A binder at this site has to satisfy two kinds of chemistry within a small area. The end of a helix presents an arginine beside a glutamate, along with backbone groups available for hydrogen bonding, while the surrounding loops offer nonpolar proline, tryptophan and valine side chains. The target is a dihydroneopterin aldolase/epimerase domain-containing protein from Betaproteobacteria, and the binder is a nanobody. All structures and changes in binding described here were predicted by computation, and none was measured.

Target sequence: MIQNDCCGASTERLKMRTESYTGIELHALIGVFEWEREALRPLIFDIHLTAPVSLQLSRRKIAVQLTEWLKPCRYHLLEALAEYLAQCMLREWPCSRVVIGIEKPGALGDLARVGVQIARSV

Starting nanobody: QVQLQESGGGLVQPGGSLRLSCAASGFTSSDATFRWYRQAPGEEREFVAFIESKGGDPNYADSVKGRFTISRDNGKNTLYLQMNSLKPEDTAVYFCVALGRGRPPSWGQGTQVTVSS

Co-folded model of the target and the binder:
Amino acid sequence: MIQNDCCGASTERLKMRTESYTGIELHALIGVFEWEREALRPLIFDIHLTAPVSLQLSRRKIAVQLTEWLKPCRYHLLEALAEYLAQCMLREWPCSRVVIGIEKPGALGDLARVGVQIARSV
Amino acid sequence: QVQLQESGGGLVQPGGSLRLSCAASGFTSSDATFRWYRQAPGEEREFVAFIESKGGDPNYADSVKGRFTISRDNGKNTLYLQMNSLKPEDTAVYFCVALGRGRPPSWGQGTQVTVSS
Repeated sequence: MIQNDCCGASTERLKMRTESYTGIELHALIGVFEWEREALRPLIFDIHLTAPVSLQLSRRKIAVQLTEWLKPCRYHLLEALAEYLAQCMLREWPCSRVVIGIEKPGALGDLARVGVQIARSV
Repeated sequence: QVQLQESGGGLVQPGGSLRLSCAASGFTSSDATFRWYRQAPGEEREFVAFIESKGGDPNYADSVKGRFTISRDNGKNTLYLQMNSLKPEDTAVYFCVALGRGRPPSWGQGTQVTVSS
């Protein structure tokens, strides 16, 4: 908790930075019920990457890559999907840590959010 | 199960060069990616360099850009780090790390690099 953050002018920028990409809506096959297996369902992704400042990703590039990773997915549980995607991100990008949140929109209006959040590191 | 073994570390004067090697064995995926990390005493592990599975554009920490070069010989399953213009700040244990499909990261044992005048 206590930071020795003496960021003077001679301190080069930290080696790693956390970038956040939230609210990415994509569709995937997810869930255990028969009606969930009949069509792709909307999911909202929040992605937080701890990576070198030189990493050049954008919301668009992340959405495109997530779409490709989702094509073969037939998971029943959000947790399994989240684990798979976290490992994909750690493998394909020079990030040291990822936090991924996945939400099923509109499950109980605004009263509750149905989703998962996991963090994984190298 | 992937096993990684670093070599090539040693003692070198400031301004010198070293080439680190990381031999991978037990590797089963051509889409694996590799990276170098380092850790100085009392500090957290620090990202150094990353190379894609297809040998695309590498990525470097700002502190080593222009001085270090990561490369990969897929025919020998060997990862390299060429370190030029070494500084005392580069003193650390250097680790190679591999990430394959569906497996947790694999870390090597590390090789010590000491830059001292």

Residues are numbered sequentially along each chain, without an antibody numbering scheme. In the starting model, the nanobody's CDR1 residue R35 hydrogen-bonded to the backbone of target L90, W93 and C95. CDR2 lay against target W93 and P94, CDR3 covered L90, R91 and V122, and framework residues, including F47 and W107, extended the interface. Every change below is in the nanobody, and each mutant was compared with the parent sequence, meaning the best design up to that point.

The first mutant, R101D, reversed the charge of a CDR3 residue that packed against target R91. It was predicted to impair binding severely, and no reliable complex emerged. Placing an acid near an arginine looks attractive on paper, but aspartate lacks the long chain that lay against R91, and its charge may have been unwelcome with target E92 nearby.

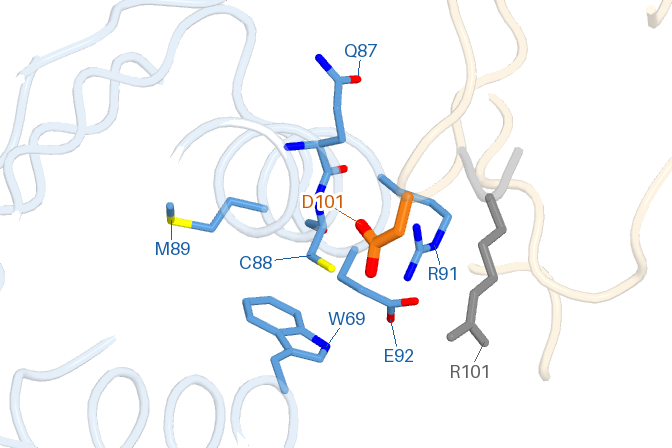
R101D is laid onto the parent's pose near target Q87, R91 and E92, with the old side chain in gray, the new one in orange and target residues in blue. The close-ups each come from a single predicted structure, whose polar contacts are dashed; the text counts only contacts that most of the models share.

P105I replaced a CDR3 proline that rested on target V122. Predicted binding fell sharply, and the nanobody could not be placed with any certainty. Both residues are nonpolar, but proline also restricts the backbone, which may have helped hold the loop in shape.

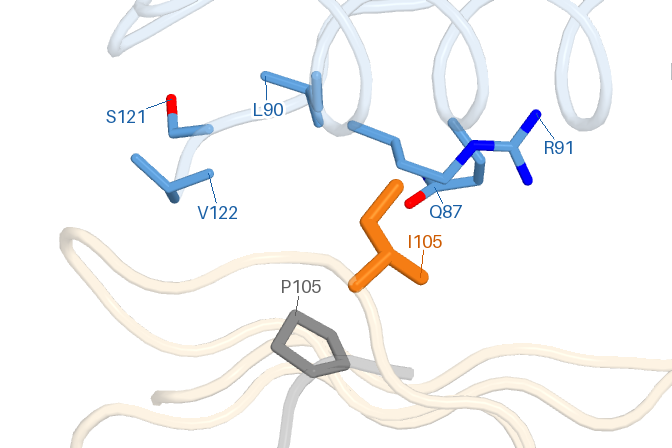
P105I is shown near target L90, S121 and V122.

L99W enlarged the CDR3 leucine that sat against target L90 and R91. This change was predicted to impair binding greatly, leaving no dependable model of the complex. The rigid indole ring probably needed more room than this spot offered.

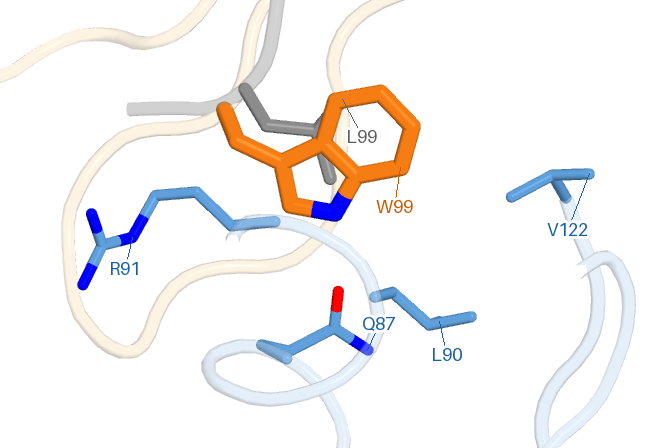
L99W is shown with target Q87, L90, R91 and V122.

G100A added a methyl group to a CDR3 glycine that only grazed target R91. The mutant was predicted to improve binding and became the parent sequence. A100 still made little contact, but its neighbor L99 now also reached target V122. Alanine allows fewer backbone conformations than glycine, so it may have steadied the loop.

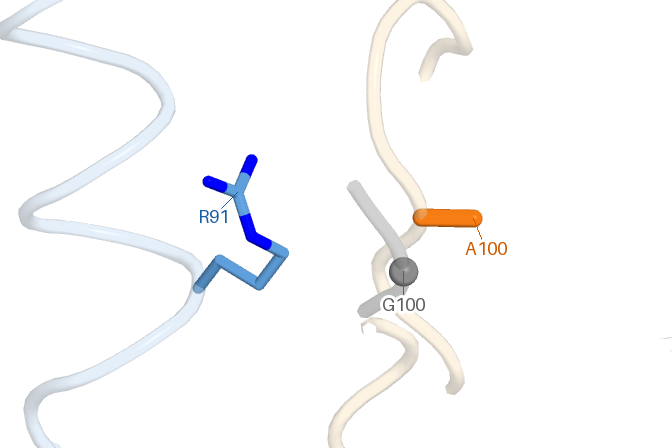
G100A is shown beside target R91.

The next mutant combined S29F and T33S in CDR1. S29 had no lasting contact with the target, whereas T33 packed on target R91 and hydrogen-bonded to its backbone. Together they were predicted to improve binding greatly, and both were carried forward. S33 kept the threonine's interactions, and F29 stayed clear of the target. Nanobody F47 traded target M16 for V53, while hydrogen bonds from R35 to the target's R91 backbone and from Y37 to target S96 disappeared. These contacts do not readily explain so large a gain, and neither change can be credited alone.

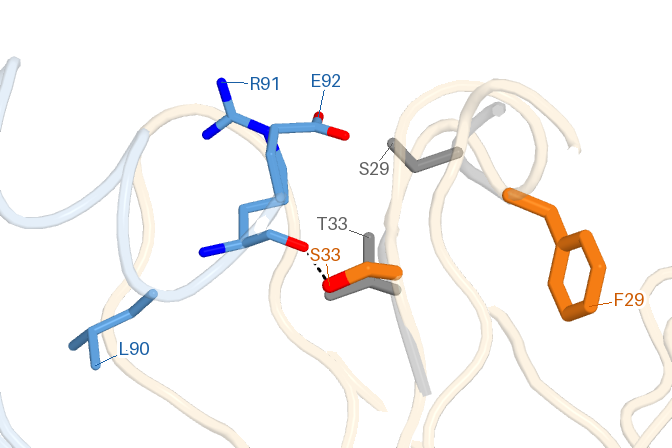
T33S and S29F are shown with target L90, R91 and E92.

G55K and D57N altered CDR2 residues that had no steady contact with the target. The pair was predicted to impair binding. Neither new side chain engaged the target, and although nanobody N59 gained a hydrogen bond to target S54, F47 lost its contact with target V53. A close approach between the like charges of nanobody E52 and target E92 also disappeared. The cost was presumably indirect, perhaps because the loop needed glycine's flexibility.

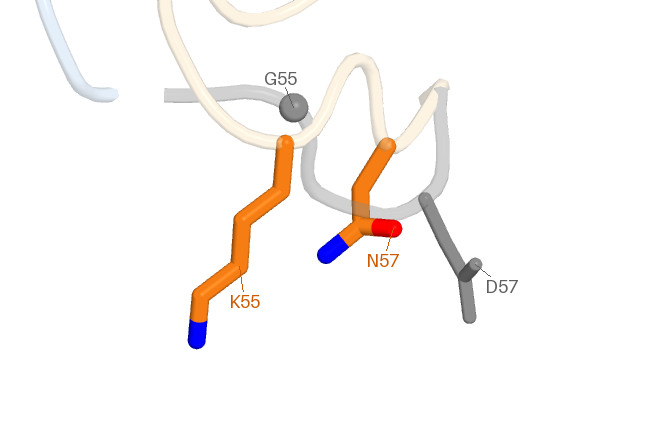
G55K and D57N are shown, with no target residue close enough to be drawn.

S33D was paired with R101K. S33 packed on target R91 and bonded to its backbone, while R101 held its positive charge close to that same arginine. The prediction was a severe loss of binding, with no trustworthy bound arrangement. Aspartate is the likelier cause, since it cannot donate a hydrogen bond as a hydroxyl can, but this mutant did not separate the two changes.

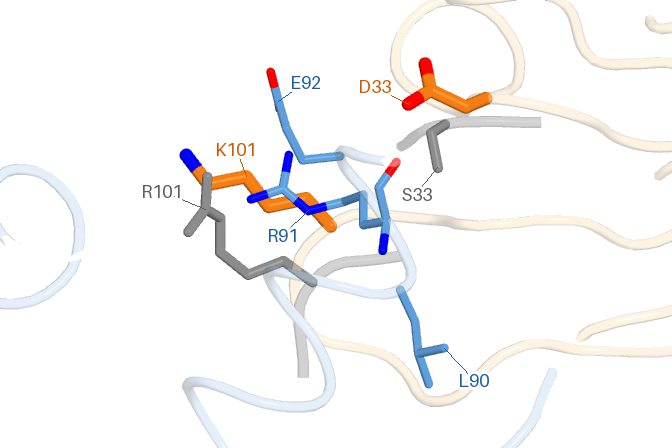
S33D and R101K are shown near target L90, R91 and E92.

S53N changed the CDR2 serine that hydrogen-bonded to target E92. On its own, it was predicted to impair binding greatly. N53 made no lasting contact, the nanobody shifted, and F47 came away from target V53. Asparagine can donate hydrogen bonds too, so the loss suggests that the size and reach of the donor mattered.

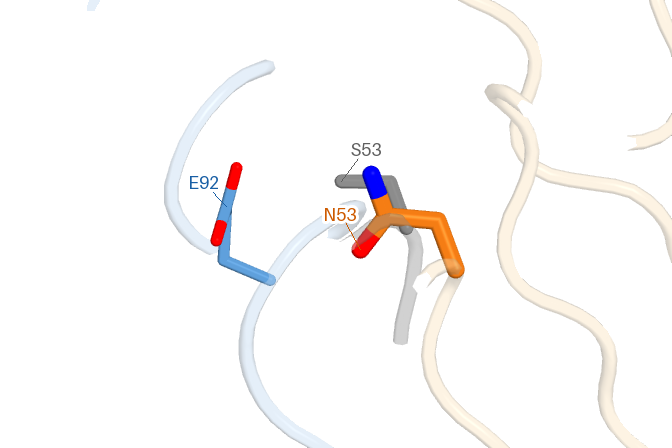
S53N is shown beside target E92.

Another mutant brought together E52S and P58I in CDR2 with R101K in CDR3. E52 lay near the equally negative target E92, P58 had no steady contact, and R101 lay near the positive target R91. The combination was predicted to improve binding and became the new parent sequence. S52 only brushed E92, I58 stayed off the target, and K101 packed on R91. Relief of repulsion on either side of the arginine and glutamate pair is a plausible reason, although the individual contributions are unknown. Lysine's presence here also strengthened the suspicion that aspartate had caused the earlier loss with S33D and R101K.

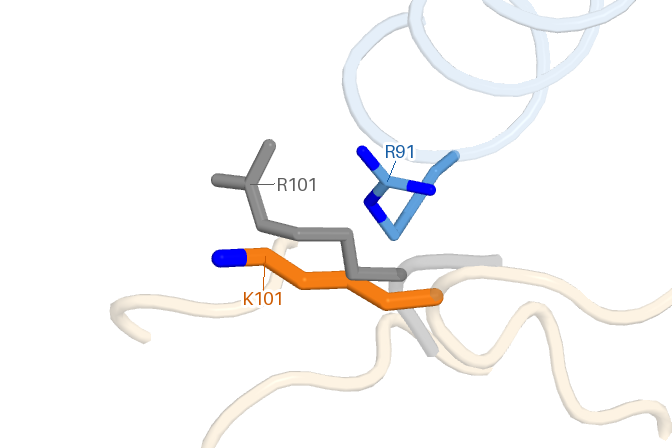
R101K is shown against target R91.

F50Y, L99R and A100I were made together. F50 in CDR2 lay across target E92, W93 and P94, L99 contacted L90 and R91, and A100 scarcely reached R91. Binding was predicted to suffer heavily, and no convincing complex was found. Each change added bulk, and R99 would have brought a positive charge toward target R91, so crowding and repulsion were both possible causes.

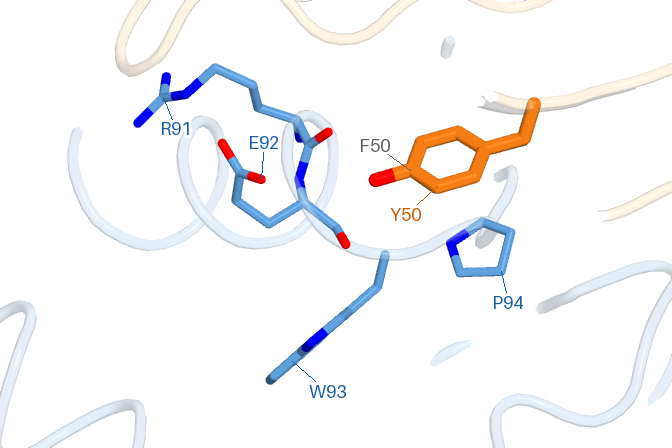
F50Y is laid onto the parent's pose beside target R91, E92, W93 and P94.

P105L put leucine in place of the proline on target V122. It was predicted to impair binding. L105 still packed on V122, but the nanobody moved and F47 lost target V53. As with isoleucine, a nonpolar side chain was apparently not enough, which again points to the shape of the proline ring or its hold on the backbone.

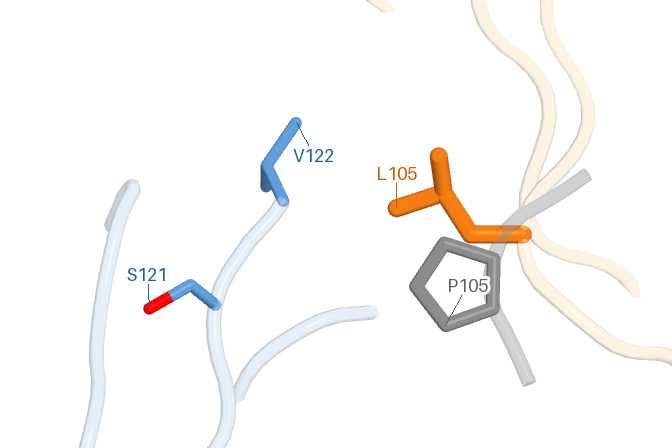
P105L is shown with target S121 and V122.

S33Q, L99V and R103K changed the serine bonded to the backbone of target R91, the leucine against L90 and R91, and a CDR3 arginine in marginal contact with Q87. This mutant was predicted to impair binding severely and gave no reliable placement. Glutamine may have been too long for the serine's position, and valine too short for the leucine's, but their effects could not be told apart.

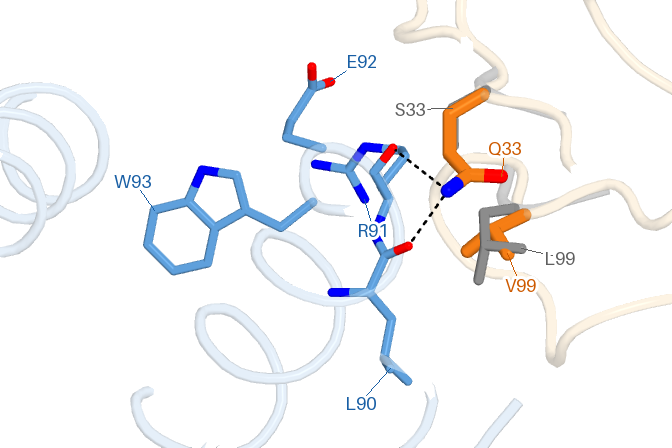
S33Q and L99V are shown near target L90, R91, E92 and W93.

K101N and P105I replaced the CDR3 residues packing on target R91 and V122, respectively. Predicted binding declined. Both new side chains kept those contacts, and in a shifted pose nanobody N59 and the backbone of Y60 hydrogen-bonded to target S54. However, R35 lost target V122 and F47 lost target V53. Removing the proline may account for the decline, so the effect of asparagine remained uncertain.

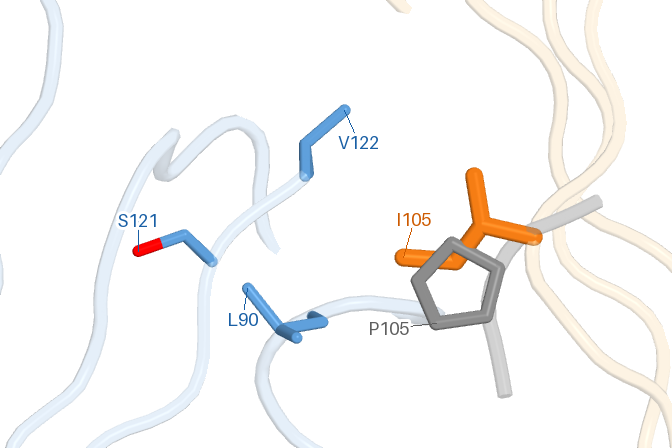
P105I is shown with target L90, S121 and V122.

R35K was combined with S53P. R35 bonded to the backbone of target L90, W93 and C95 and packed on V122, while S53 bonded to target E92. The two changes were predicted to impair binding. K35 preserved the arginine's interactions and added packing on P94. Nanobody Y37 bonded to target S96, and E46 formed a salt bridge with target K15. Yet P53 hardly touched E92, and F47 left target V53. Losing the serine's hydroxyl may have outweighed the new contacts, though a cost from lysine cannot be excluded.

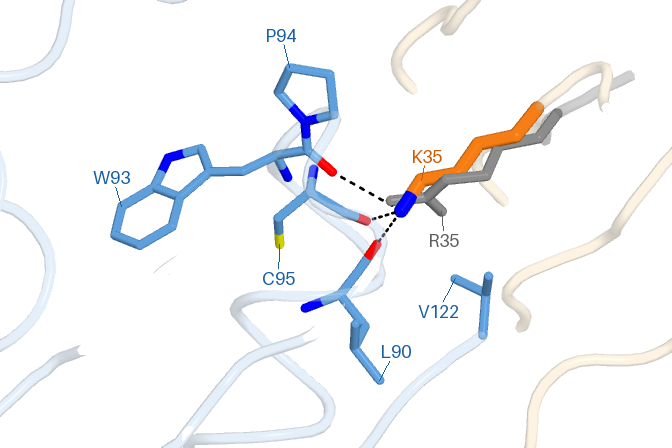
R35K is shown among target L90, W93, P94, C95 and V122.

S53G and K101R removed the side chain bonded to target E92 and restored arginine where lysine packed on target R91. Here the prediction was for weaker binding. G53 had no steady contact, R101 only skimmed R91, and F47 again lost target V53. Either change could have contributed, since each gave up a direct interaction.

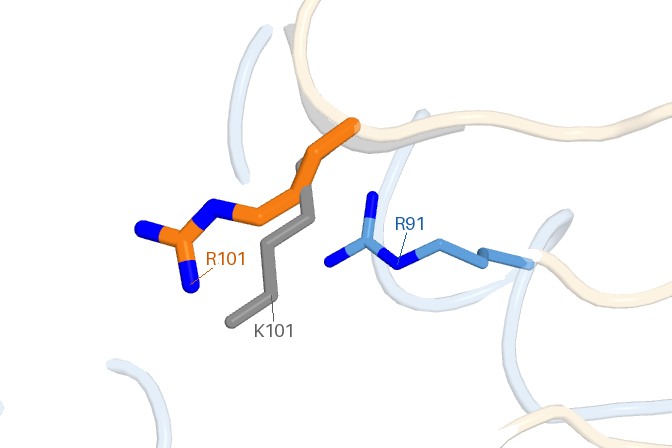
K101R is shown beside target R91.

S53D, G102S and R103F changed the serine bonded to target E92 and two CDR3 residues that lightly touched target Q87. They were predicted to impair binding greatly. D53 placed a negative charge next to E92, and neither S102 nor F103 held a contact. Nanobody R35 and F47 gained packing on target P94, but F47 lost V53, and K101 now had its charge close to target R91. Exchanging a hydrogen bond for repulsion probably contributed to the loss.

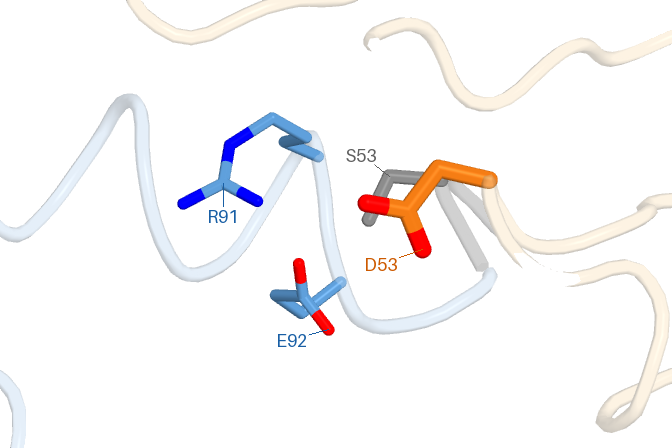
S53D is shown near target R91 and E92.

F50K and P105T replaced the phenylalanine over target E92, W93 and P94 and the proline on target V122. A steep drop in binding was predicted, and the complex could not be modelled reliably. Lysine might in principle pair with E92, but this mutant gave up both an aromatic packing surface and the proline's backbone restraint, and either could have been costly.

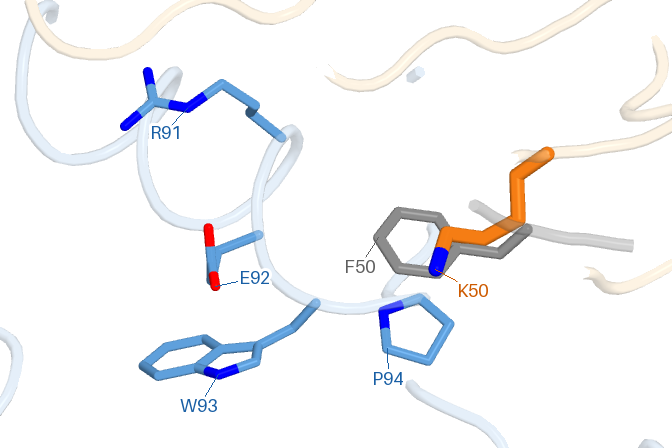
F50K is shown with target R91, E92, W93 and P94.

The best design overall carried S29F, T33S, E52S, P58I, G100A and R101K. It was predicted to bind much better than the starting nanobody, and its interface was modelled with confidence.

Final nanobody: QVQLQESGGGLVQPGGSLRLSCAASGFTFSDASFRWYRQAPGEEREFVAFISSKGGDINYADSVKGRFTISRDNGKNTLYLQMNSLKPEDTAVYFCVALAKGRPPSWGQGTQVTVSS

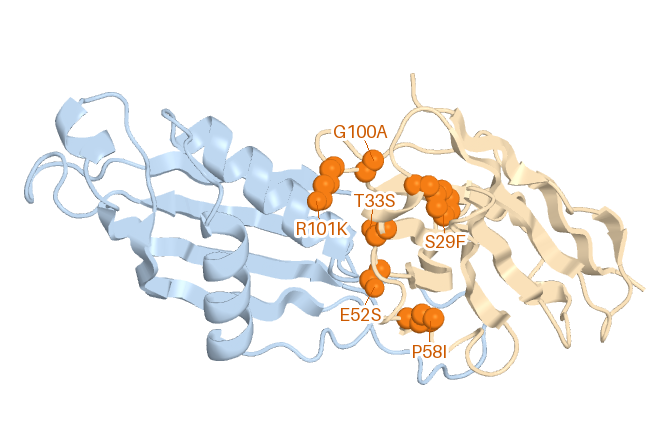
The final complex is shown with the target in pale blue, the nanobody in pale orange and the side chains that differ from the start as orange spheres.

Against this target, the predictions favor small hydroxyl side chains at the helix end, with nanobody S33 bonding to the backbone of target R91 and S53 to target E92. A long, positive donor at position 35, arginine in the best design, meets the backbone of target L90, W93 and C95. Nonpolar packing surrounds these bonds, with L99 on target L90 and R91, F50 on W93 and P94, and P105 and W107 on V122. Framework F47 covers target P52 and V53, and loss of the V53 contact repeatedly accompanied weaker predicted binding. Alanine was preferred to glycine at position 100, while a neutral serine at 52 and lysine at 101 were favored as part of a combination.

The predictions argue against acidic side chains near target R91 and E92, against much greater bulk at position 99, and against replacing S53 or P105. They also suggest caution toward added hydrogen bonds and salt bridges at the edge of the site, which did not make up for disturbing its central contacts.